Today's target is a LysR family transcriptional regulator from unclassified Dietzia, and the binder is an 81-residue minibinder.

The target chain reads: MSMNLGVHHLRAIVAVAHHRSFTLAAAELGVAQSSLSRTVLEAERRLRTPLFQRSTRRVLLTSDGEAVVTVARGVIEHVDTGLAHIEGYLAGTRGSITIATLPSLAATLLPPMIRVYQRLHPDVAVHVEDNLSDQVTEHLRSGRADLALTTHPGEGRSGHGSGGGAGDDS

The binder we started from reads: MSEEEKEFIEEAEDYIKELFKEYFGYEDVQLELIKDEDDEEPPYVRIRFKDKNNPDEEILIIFRKEVFYEFAKKLIEERNQ

The predicted pose of the binder on its target:
């Protein structure tokens, strides 16, 4: 049996869980609090289980709510990634490109490359976003950027990124 | 990946190497198709070359594959003028 949930239901549930507040979640989503509350109740009805505890002053998830929110976050991420991909495709056909990069590359390497590209394609607008290194890959994955410029420091001290950023040198 | 995609990537790689050498003086530019076995991530194209200003570092330019195709098409069309 299909649960017949929409992405707007999943966004509502995840926002309420994140903020632990219907008021703050409604503000984030740009809707009235009463509308958000109705969306969450409809989602609970379609899932045939409460996701939030009803008799507390605080917004608390049920155990079913915890499980649903975990899955819903993953689904929302895939939807957002797909939509960002579509936007990147359309931007390429409409003469716009967004580059996620590091400040050092934006100041040194990127300007001459942009000049060459724009000389060949003068109708393409180029947008550059300076980012922290951990955000550059995420912006590419989400489709917020069409391409990423970053560095690889020669695989760190051991040739592999052991410990993530911990103990990293410059 | 289809045979047509492979041929296009190879043509694009040759031209990109030529442009990087001619316009920016990079000699050792590599283009890699990055496949992810995770169904949640789309494939990527990565251009990799050594940073002239920091020889111990490599510069990575990473495109989503579809975005790379559109850029490469525009570059190859310009080549034919």
């Amino acid at each position: 049996m299909s649960m017949n949930l929409g992405v707007h239901h999943l966004r509502a549930i995840v926002a309420v869980a994140h903020h632990r507040s219907f008021t703050l979640a409604a503000a984030e989503l740009g809707v009235a609090q009463s509308s958000l509350s109705r969306t969450v109740l409809e989602a609970e009805r379609r899932l045939r289980t409460p996701l939030f505890q009803r008799s507390t002053r605080r917004v608390l998830l049920t155990s079913d709510g915890e499980a649903v929110v975990t899955v819903a976050r993953g689904v929302i991420e895939h939807v957002d990634t797909g939509l960002a991909h579509i936007e990147g495709y359309l931007a390429g056909t409409r003469g716009s490109i967004t580059i996620a990069t590091l400040p050092s590359l934006a100041a040194t390497l990127l300007p001459p490359m942009i000049r060459v590209y724009q000389r060949l394609h003068p109708d393409v607008a180029v947008h550059v976003e300076d980012n922290l290194s951990d955000q550059v890959t995420e912006h590419l994955r989400s489709g917020r950027a069409d391409l990423a410029l970053t560095t690889h420091p020669g695989e760190g001290r051991s040739g592999h990124g052991s410990g993530g950023g911990a103990g990293d040198d410059s | 990946m289809s045979e047509e995609e492979k041929e296009f990537i190879e043509e694009a790689e040759d031209y990109i190497k030529e442009l990087f050498k001619e316009y920016f003086g990079y000699e050792d530019v590599q283009l890699e198709l990055i496949k992810d076995e995770d169904d949640e991530e789309p494939p990527y194209v990565r251009i990799r070359f050594k940073d002239k200003n920091n020889p111990d570092e490599e510069i990575l330019i990473i495109f989503r594959k579809e975005v790379f195709y559109e850029f490469a098409k525009k570059l190859i069309e310009e080549r034919n003028q």

Every structure and every binding effect I describe was inferred by computation; none of it was observed at the bench.

The first variant carried p.Glu41Phe, in a loop of the binder. This edit, applied to this binder, was predicted to yield a binder of the target equivalent to the starting design, which was our reference. Glu41 had made no steady contact with the target. Phe41 did find one, lying against the target's Arg141. So a new contact appeared, yet the prediction hardly moved, and the contacts alone don't tell us why. The starting design stayed on as the reference.

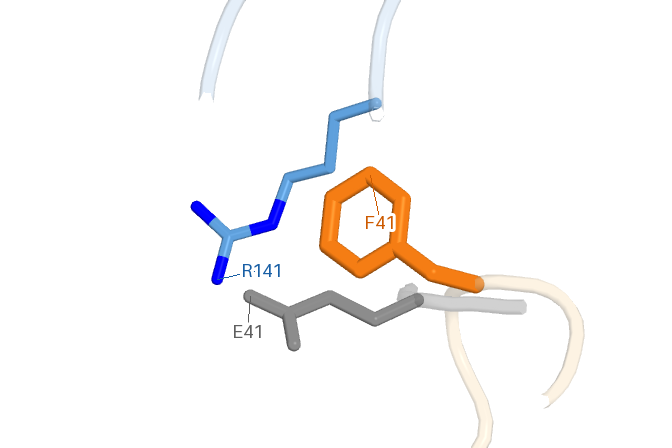
Close-up of p.Glu41Phe, with the old side chain in gray, the new one in orange and the target's Arg141 in blue. In every panel, a dashed line is a polar contact in that particular model; the discussion ignores those that don't recur across predictions.

Next came p.Glu66Tyr, in the binder's second helix. Under this edit, binding to the target was predicted to be better. Glu66 had rested against the target's His85. Tyr66 kept that contact and added the target's Tyr89. A likely reason is that an aromatic ring offers more surface to two ring-bearing neighbors than a charged carboxylate does. There were changes further off as well: the binder's Leu19 now touched Val116, Ile59 reached Leu105 and Lys74 reached Leu120, while Phe49 let go of Met113. This variant became the new reference.

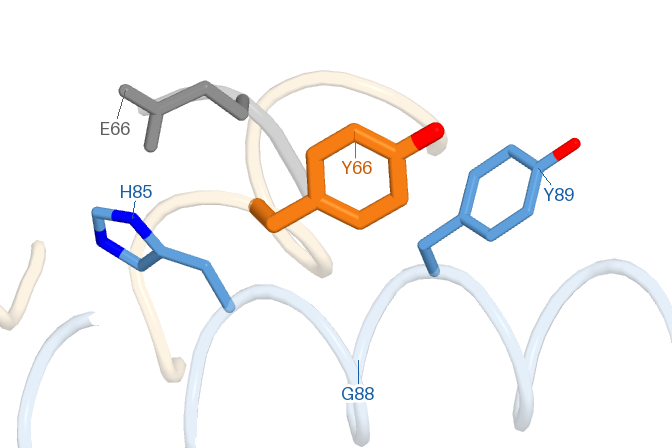
Close-up of p.Glu66Tyr, with the target's His85, Gly88 and Tyr89.

On that background we looked at a pair, p.Ile59Thr with p.Arg64Asn, both in the binder's third strand. The interface with the target after these edits was modelled as plausibly less stable. In the reference, Ile59 packed against Leu105 and Leu109 of the target; Thr59 kept only Leu109. Arg64 had done more. Its side chain hydrogen-bonded to the backbone of Leu140 and Ala145 and lay against Ala84 and Asp146, and its own backbone paired with Asp146. Asn64 was left with faint contacts to Leu140 and Asp146. Asparagine is shorter and carries no charge, which probably cost something here, but with two edits at once we couldn't divide the blame. The reference stayed with Ile59 and Arg64.

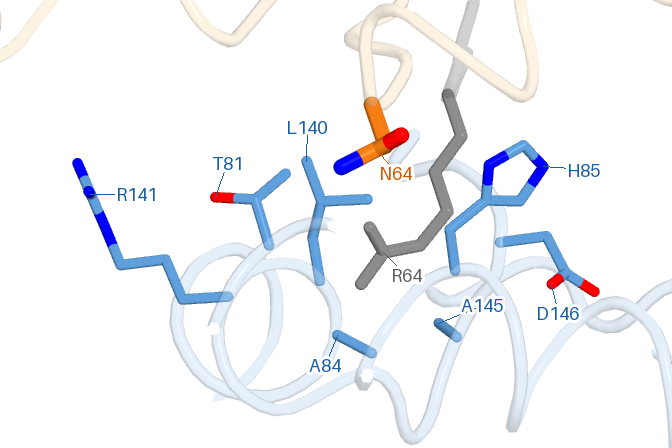
Close-up of p.Arg64Asn from the paired variant, with the target's Thr81, Ala84, His85, Leu140, Arg141, Ala145 and Asp146.

Then p.Phe24Leu, in the binder's first helix. This edit appeared, by prediction, to impair binding to the target. Phe24 had sat against Pro112, Met113 and Val116, a greasy patch on the target. Leu24 still touched the first two but lost Val116. Leucine is just as happy among greasy neighbors, so the plausible culprit is size: it is smaller than phenylalanine and covers less. The binder's Leu19 also lost Val116, and Arg64 lost its contacts with Asp146. Phe24 remained in the reference.

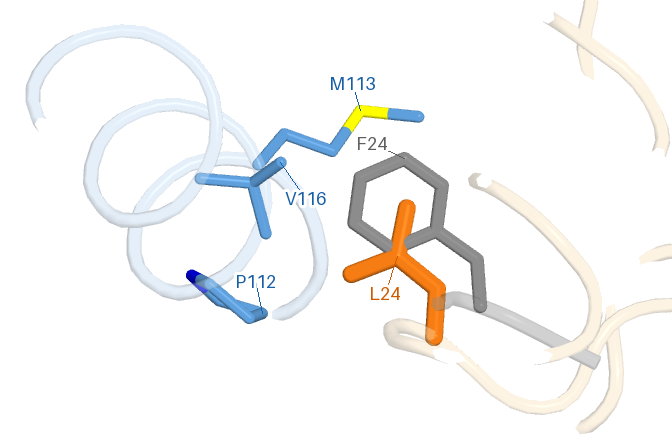
Close-up of p.Phe24Leu, with the target's Pro112, Met113 and Val116.

The following variant paired p.Glu37Pro, in a loop, with p.Leu60Tyr, in the third strand. The interaction made by this variant was predicted to lose strength against the reference. Position 37 had no steady contact with the target before or after. Leu60 had packed on Thr150 and His152, with its backbone bonded to Thr150. Tyr60 kept all of that and added Thr151 and Pro153. So the local picture looked richer, but the whole binder shifted in its modelled placement, and the backbone hydrogen bonds from Asp56 to Gly154 and from Glu58 to His152 were gone. Losing that strand pairing may have outweighed the extra packing. We couldn't say which edit caused the shift, and the reference was unchanged.

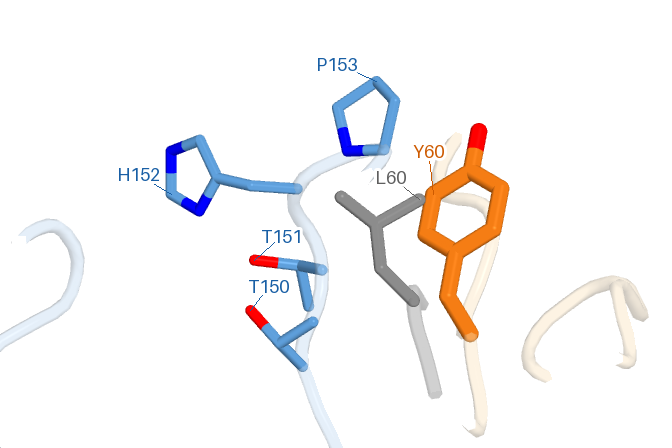
Close-up of p.Leu60Tyr, with the target's Thr150, Thr151, His152 and Pro153.

Now, when it came to p.Arg64Asn on its own, binding to the target was predicted to get worse. This is the same third-strand edit we met in a pair, this time with Ile59 left alone. Once again the hydrogen bonds to the backbone of Leu140 and Ala145 disappeared, along with the backbone pairing to Asp146, and Asn64 made only weak contact with Ala84, Leu140 and Asp146. That told us something useful: losing the long, positively charged side chain was enough by itself to weaken the prediction. What Ile59Thr had contributed stayed open. Arg64 stayed in the reference.

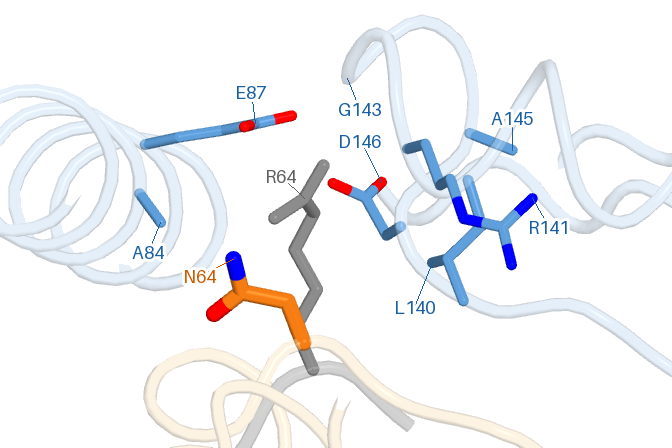
Close-up of p.Arg64Asn alone, with the target's Ala84, Glu87, Leu140, Arg141, Gly143, Ala145 and Asp146.

Another pair followed: p.Tyr23Glu in the first helix and p.Lys74Arg in the second. These edits, applied to this binder, were predicted to yield a tighter binder of the target. Tyr23 had made only slight contact with Val116 and Arg119. Glu23 formed a salt bridge with Arg119, as you'd expect of opposite charges. Lys74 had packed on Leu120 and His121; Arg74 kept both and hydrogen-bonded to the backbone of Gly92 and Leu120. Elsewhere, the binder's Arg64 gained a salt bridge with the target's Glu87, though it gave up Ala84 and the backbone of Leu140. Both edits had plausible chemistry behind them, but they were never separated, so the credit is shared. The pair went into the new reference.

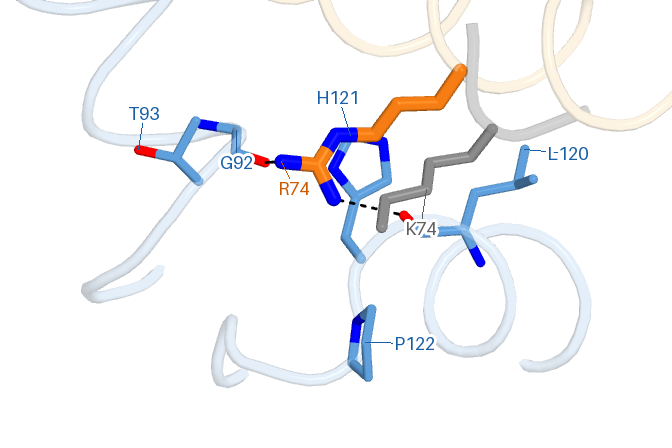
Close-up of p.Lys74Arg, with the target's Gly92, Thr93, Leu120, His121 and Pro122.

We then took p.Asp56Thr, in a loop, together with p.Arg79Asp, in the second helix. Under these edits, binding to the target was predicted to be unaffected. Residue 56 held on to Gly154 through its own backbone, so the change of side chain left that bond in place. Arg79 had been near the target's Arg119, two positive charges facing each other. Asp79 removed that clash of charges but made no steady contact of its own, which may be why nothing much was gained. The reference stayed as it was.

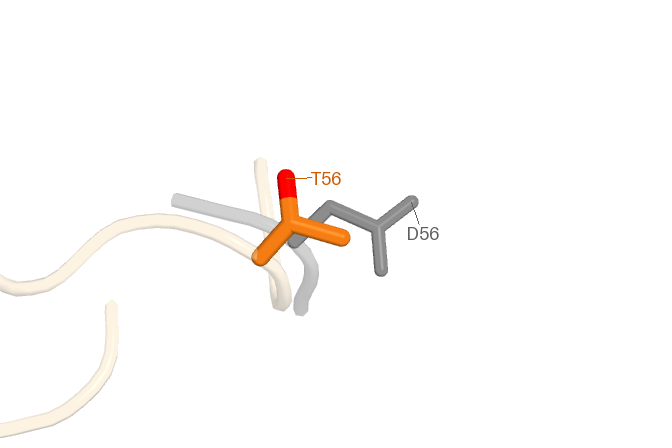
Close-up of p.Asp56Thr, where no target residue lies close enough to be drawn.

p.Glu40Ala, in a loop, was a single edit. The interface with the target after it was modelled as plausibly as stable as before. Glu40 had packed on the target's Glu77, with two negative charges close together. Ala40 still touched Glu77, without the charge. Perhaps the repulsion had been mild to begin with. Glu40 remained in the reference.

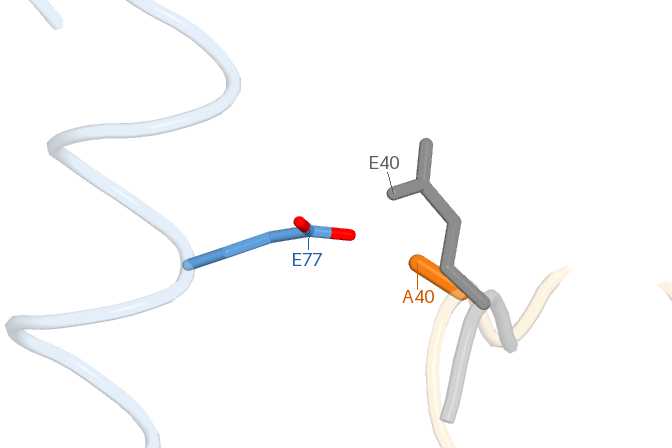
Close-up of p.Glu40Ala, with the target's Glu77.

Next, p.Glu70Arg and p.Glu78Asp, both in the second helix. Together they appeared, by prediction, to impair binding to the target. Glu70 had rested on Gly92 and His121, and Arg70 kept only Gly92. Glu78 had made a salt bridge with Arg119 while packing on Leu120; Asp78 kept the packing and lost the salt bridge. Aspartate has the same charge but is shorter, so reach may have been the problem. Arg64 also lost its salt bridge with Glu87. The two edits can't be told apart here, and the reference kept both glutamates.

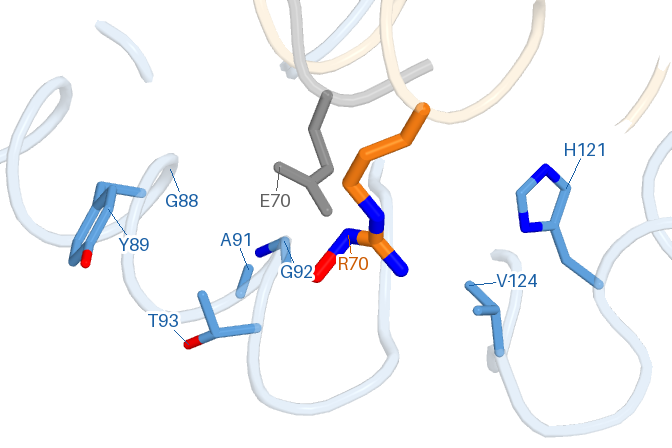
Close-up of p.Glu70Arg, with the target's Gly88, Tyr89, Ala91, Gly92, Thr93, His121 and Val124.

We came back to the third strand with p.Ile59Phe and p.Arg64Tyr. The interaction made by this variant was predicted to lose a great deal of strength against the reference. Phe59 kept Leu105 and Leu109 and added Thr151. Arg64, by now, had been holding salt bridges to both Glu87 and Asp146. Tyr64 packed on His85 and Leu140 and bonded to Leu140's backbone, but it has no positive charge to offer those two acids. The binder also shifted in the model. The lost charge is a reasonable suspect, though Phe59 was there too. The reference went on unchanged.

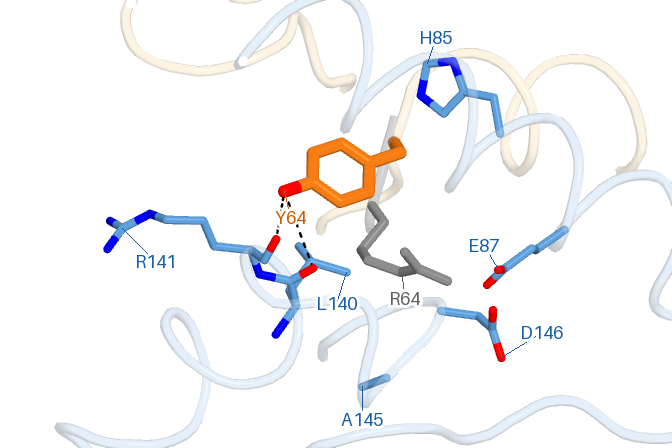
Close-up of p.Arg64Tyr, with the target's His85, Glu87, Leu140, Arg141, Ala145 and Asp146.

Now, when it came to p.Leu19Met in the first helix with p.Ile62Gln in the third strand, binding to the target was predicted to stay where it was. Met19 touched Val116 only lightly, where Leu19 had packed on it. Gln62 still lay against Leu140, and its backbone still paired with Ala148. Those surviving contacts may explain why a more polar side chain was tolerated. The reference kept Leu19 and Ile62.

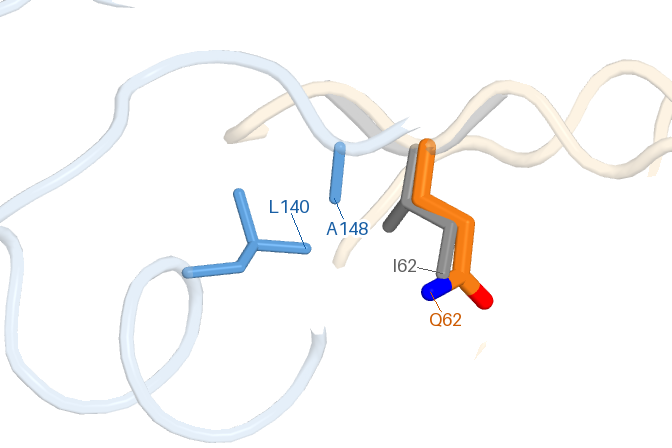
Close-up of p.Ile62Gln, with the target's Leu140 and Ala148.

The next pair was p.Phe20Lys, in the first helix, and p.Glu40Lys, in a loop. These edits, applied to this binder, were predicted to yield a far looser binder of the target. Phe20 had packed on Met113, and Lys20 touched nothing steadily. Lys40 carried a charge opposite to Glu77's, yet it made no steady contact either. The binder shifted, and salt bridges from Glu23, Asp36 and Arg64 were lost. A charged lysine is a poor stand-in for a ring beside methionine, and Glu40Ala had cost little, so Phe20 is the likelier weak point, but no variant isolated it. The reference was kept.

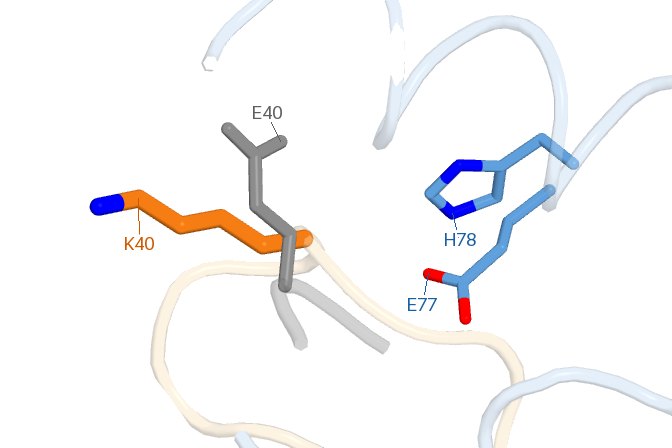
Close-up of p.Glu40Lys, with the target's Glu77 and His78.

Then p.Phe71Met, alone, in the second helix. Under this edit, binding to the target was predicted to be worse. Phe71 had packed on Val116, Tyr117, Leu120 and His121. Met71 kept Tyr117 and picked up Ile97 and Leu147, but lost the other three. Methionine is greasy too, so what went missing was probably the flat aromatic surface. Phe71 stayed in the reference.

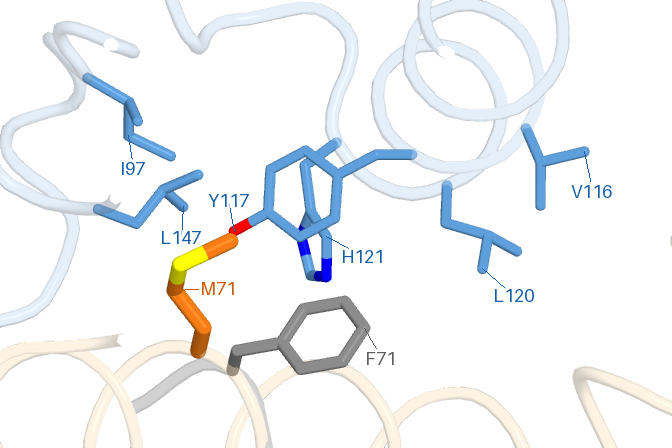
Close-up of p.Phe71Met, with the target's Ile97, Val116, Tyr117, Leu120, His121 and Leu147.

And p.Arg48Tyr, in the second strand, with p.Glu78Leu, in the second helix. The interface with the target after these edits was modelled as plausibly less stable. Position 48 had no steady contact with the target either way. Leu78 kept its packing on Leu120, but an uncharged side chain can't form the salt bridge with Arg119. Arg64's bridge to Glu87 went as well. The loss of charge at 78 fits the result, without proving the case against it. The reference remained in place.

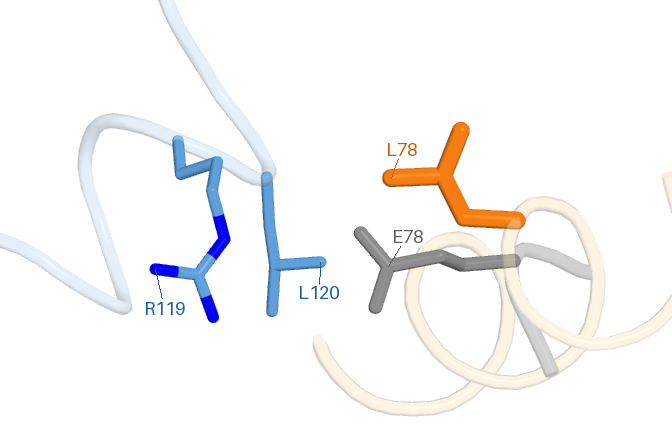
Close-up of p.Glu78Leu, with the target's Arg119 and Leu120.

That reference was the best design overall, the starting binder plus p.Glu66Tyr, p.Tyr23Glu and p.Lys74Arg, and it was predicted to bind far better than the start.

The final binder reads: MSEEEKEFIEEAEDYIKELFKEEFGYEDVQLELIKDEDDEEPPYVRIRFKDKNNPDEEILIIFRKYVFYEFAKRLIEERNQ

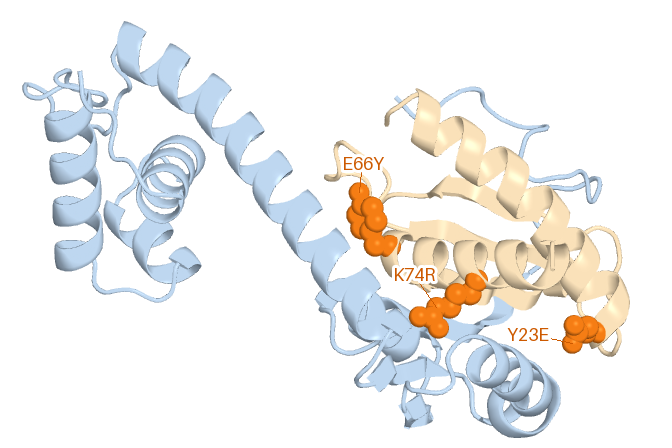
The whole final complex, with the target in pale blue, the binder in pale orange and the side chains that differ from the start as orange spheres.

So what does this target want from a binder? The predictions favor aromatic rings over its greasy helical surface: Phe24 against Pro112, Met113 and Val116, and Phe71 against Val116, Tyr117, Leu120 and His121. Each was weakened by a single swap to a smaller or more flexible greasy residue. Phe20, on Met113, probably belongs with them, and Tyr66 suits the neighborhood of His85 and Tyr89 better than glutamate did.

They also favor charge placed to match. Position 64 wants a long, positive side chain near Glu87 and Asp146; asparagine alone weakened it, and tyrosine came with a large loss in a pair. Glu23 and Glu78 both face Arg119, and Arg74 reaches the backbone of Gly92 and Leu120, though all three were only judged in company. The third strand should keep its backbone pairing with the target's 148 to 152 stretch.

What to avoid, then, is trimming those rings, removing the charge at 64, or putting lysine at 20 and 40 together. Positions 40 and 41 tolerated the single changes we tried, and the pairs at 56 and 79 and at 19 and 62 made little difference. Positions 59, 60 and 70 remain unsettled, because their edits never stood alone.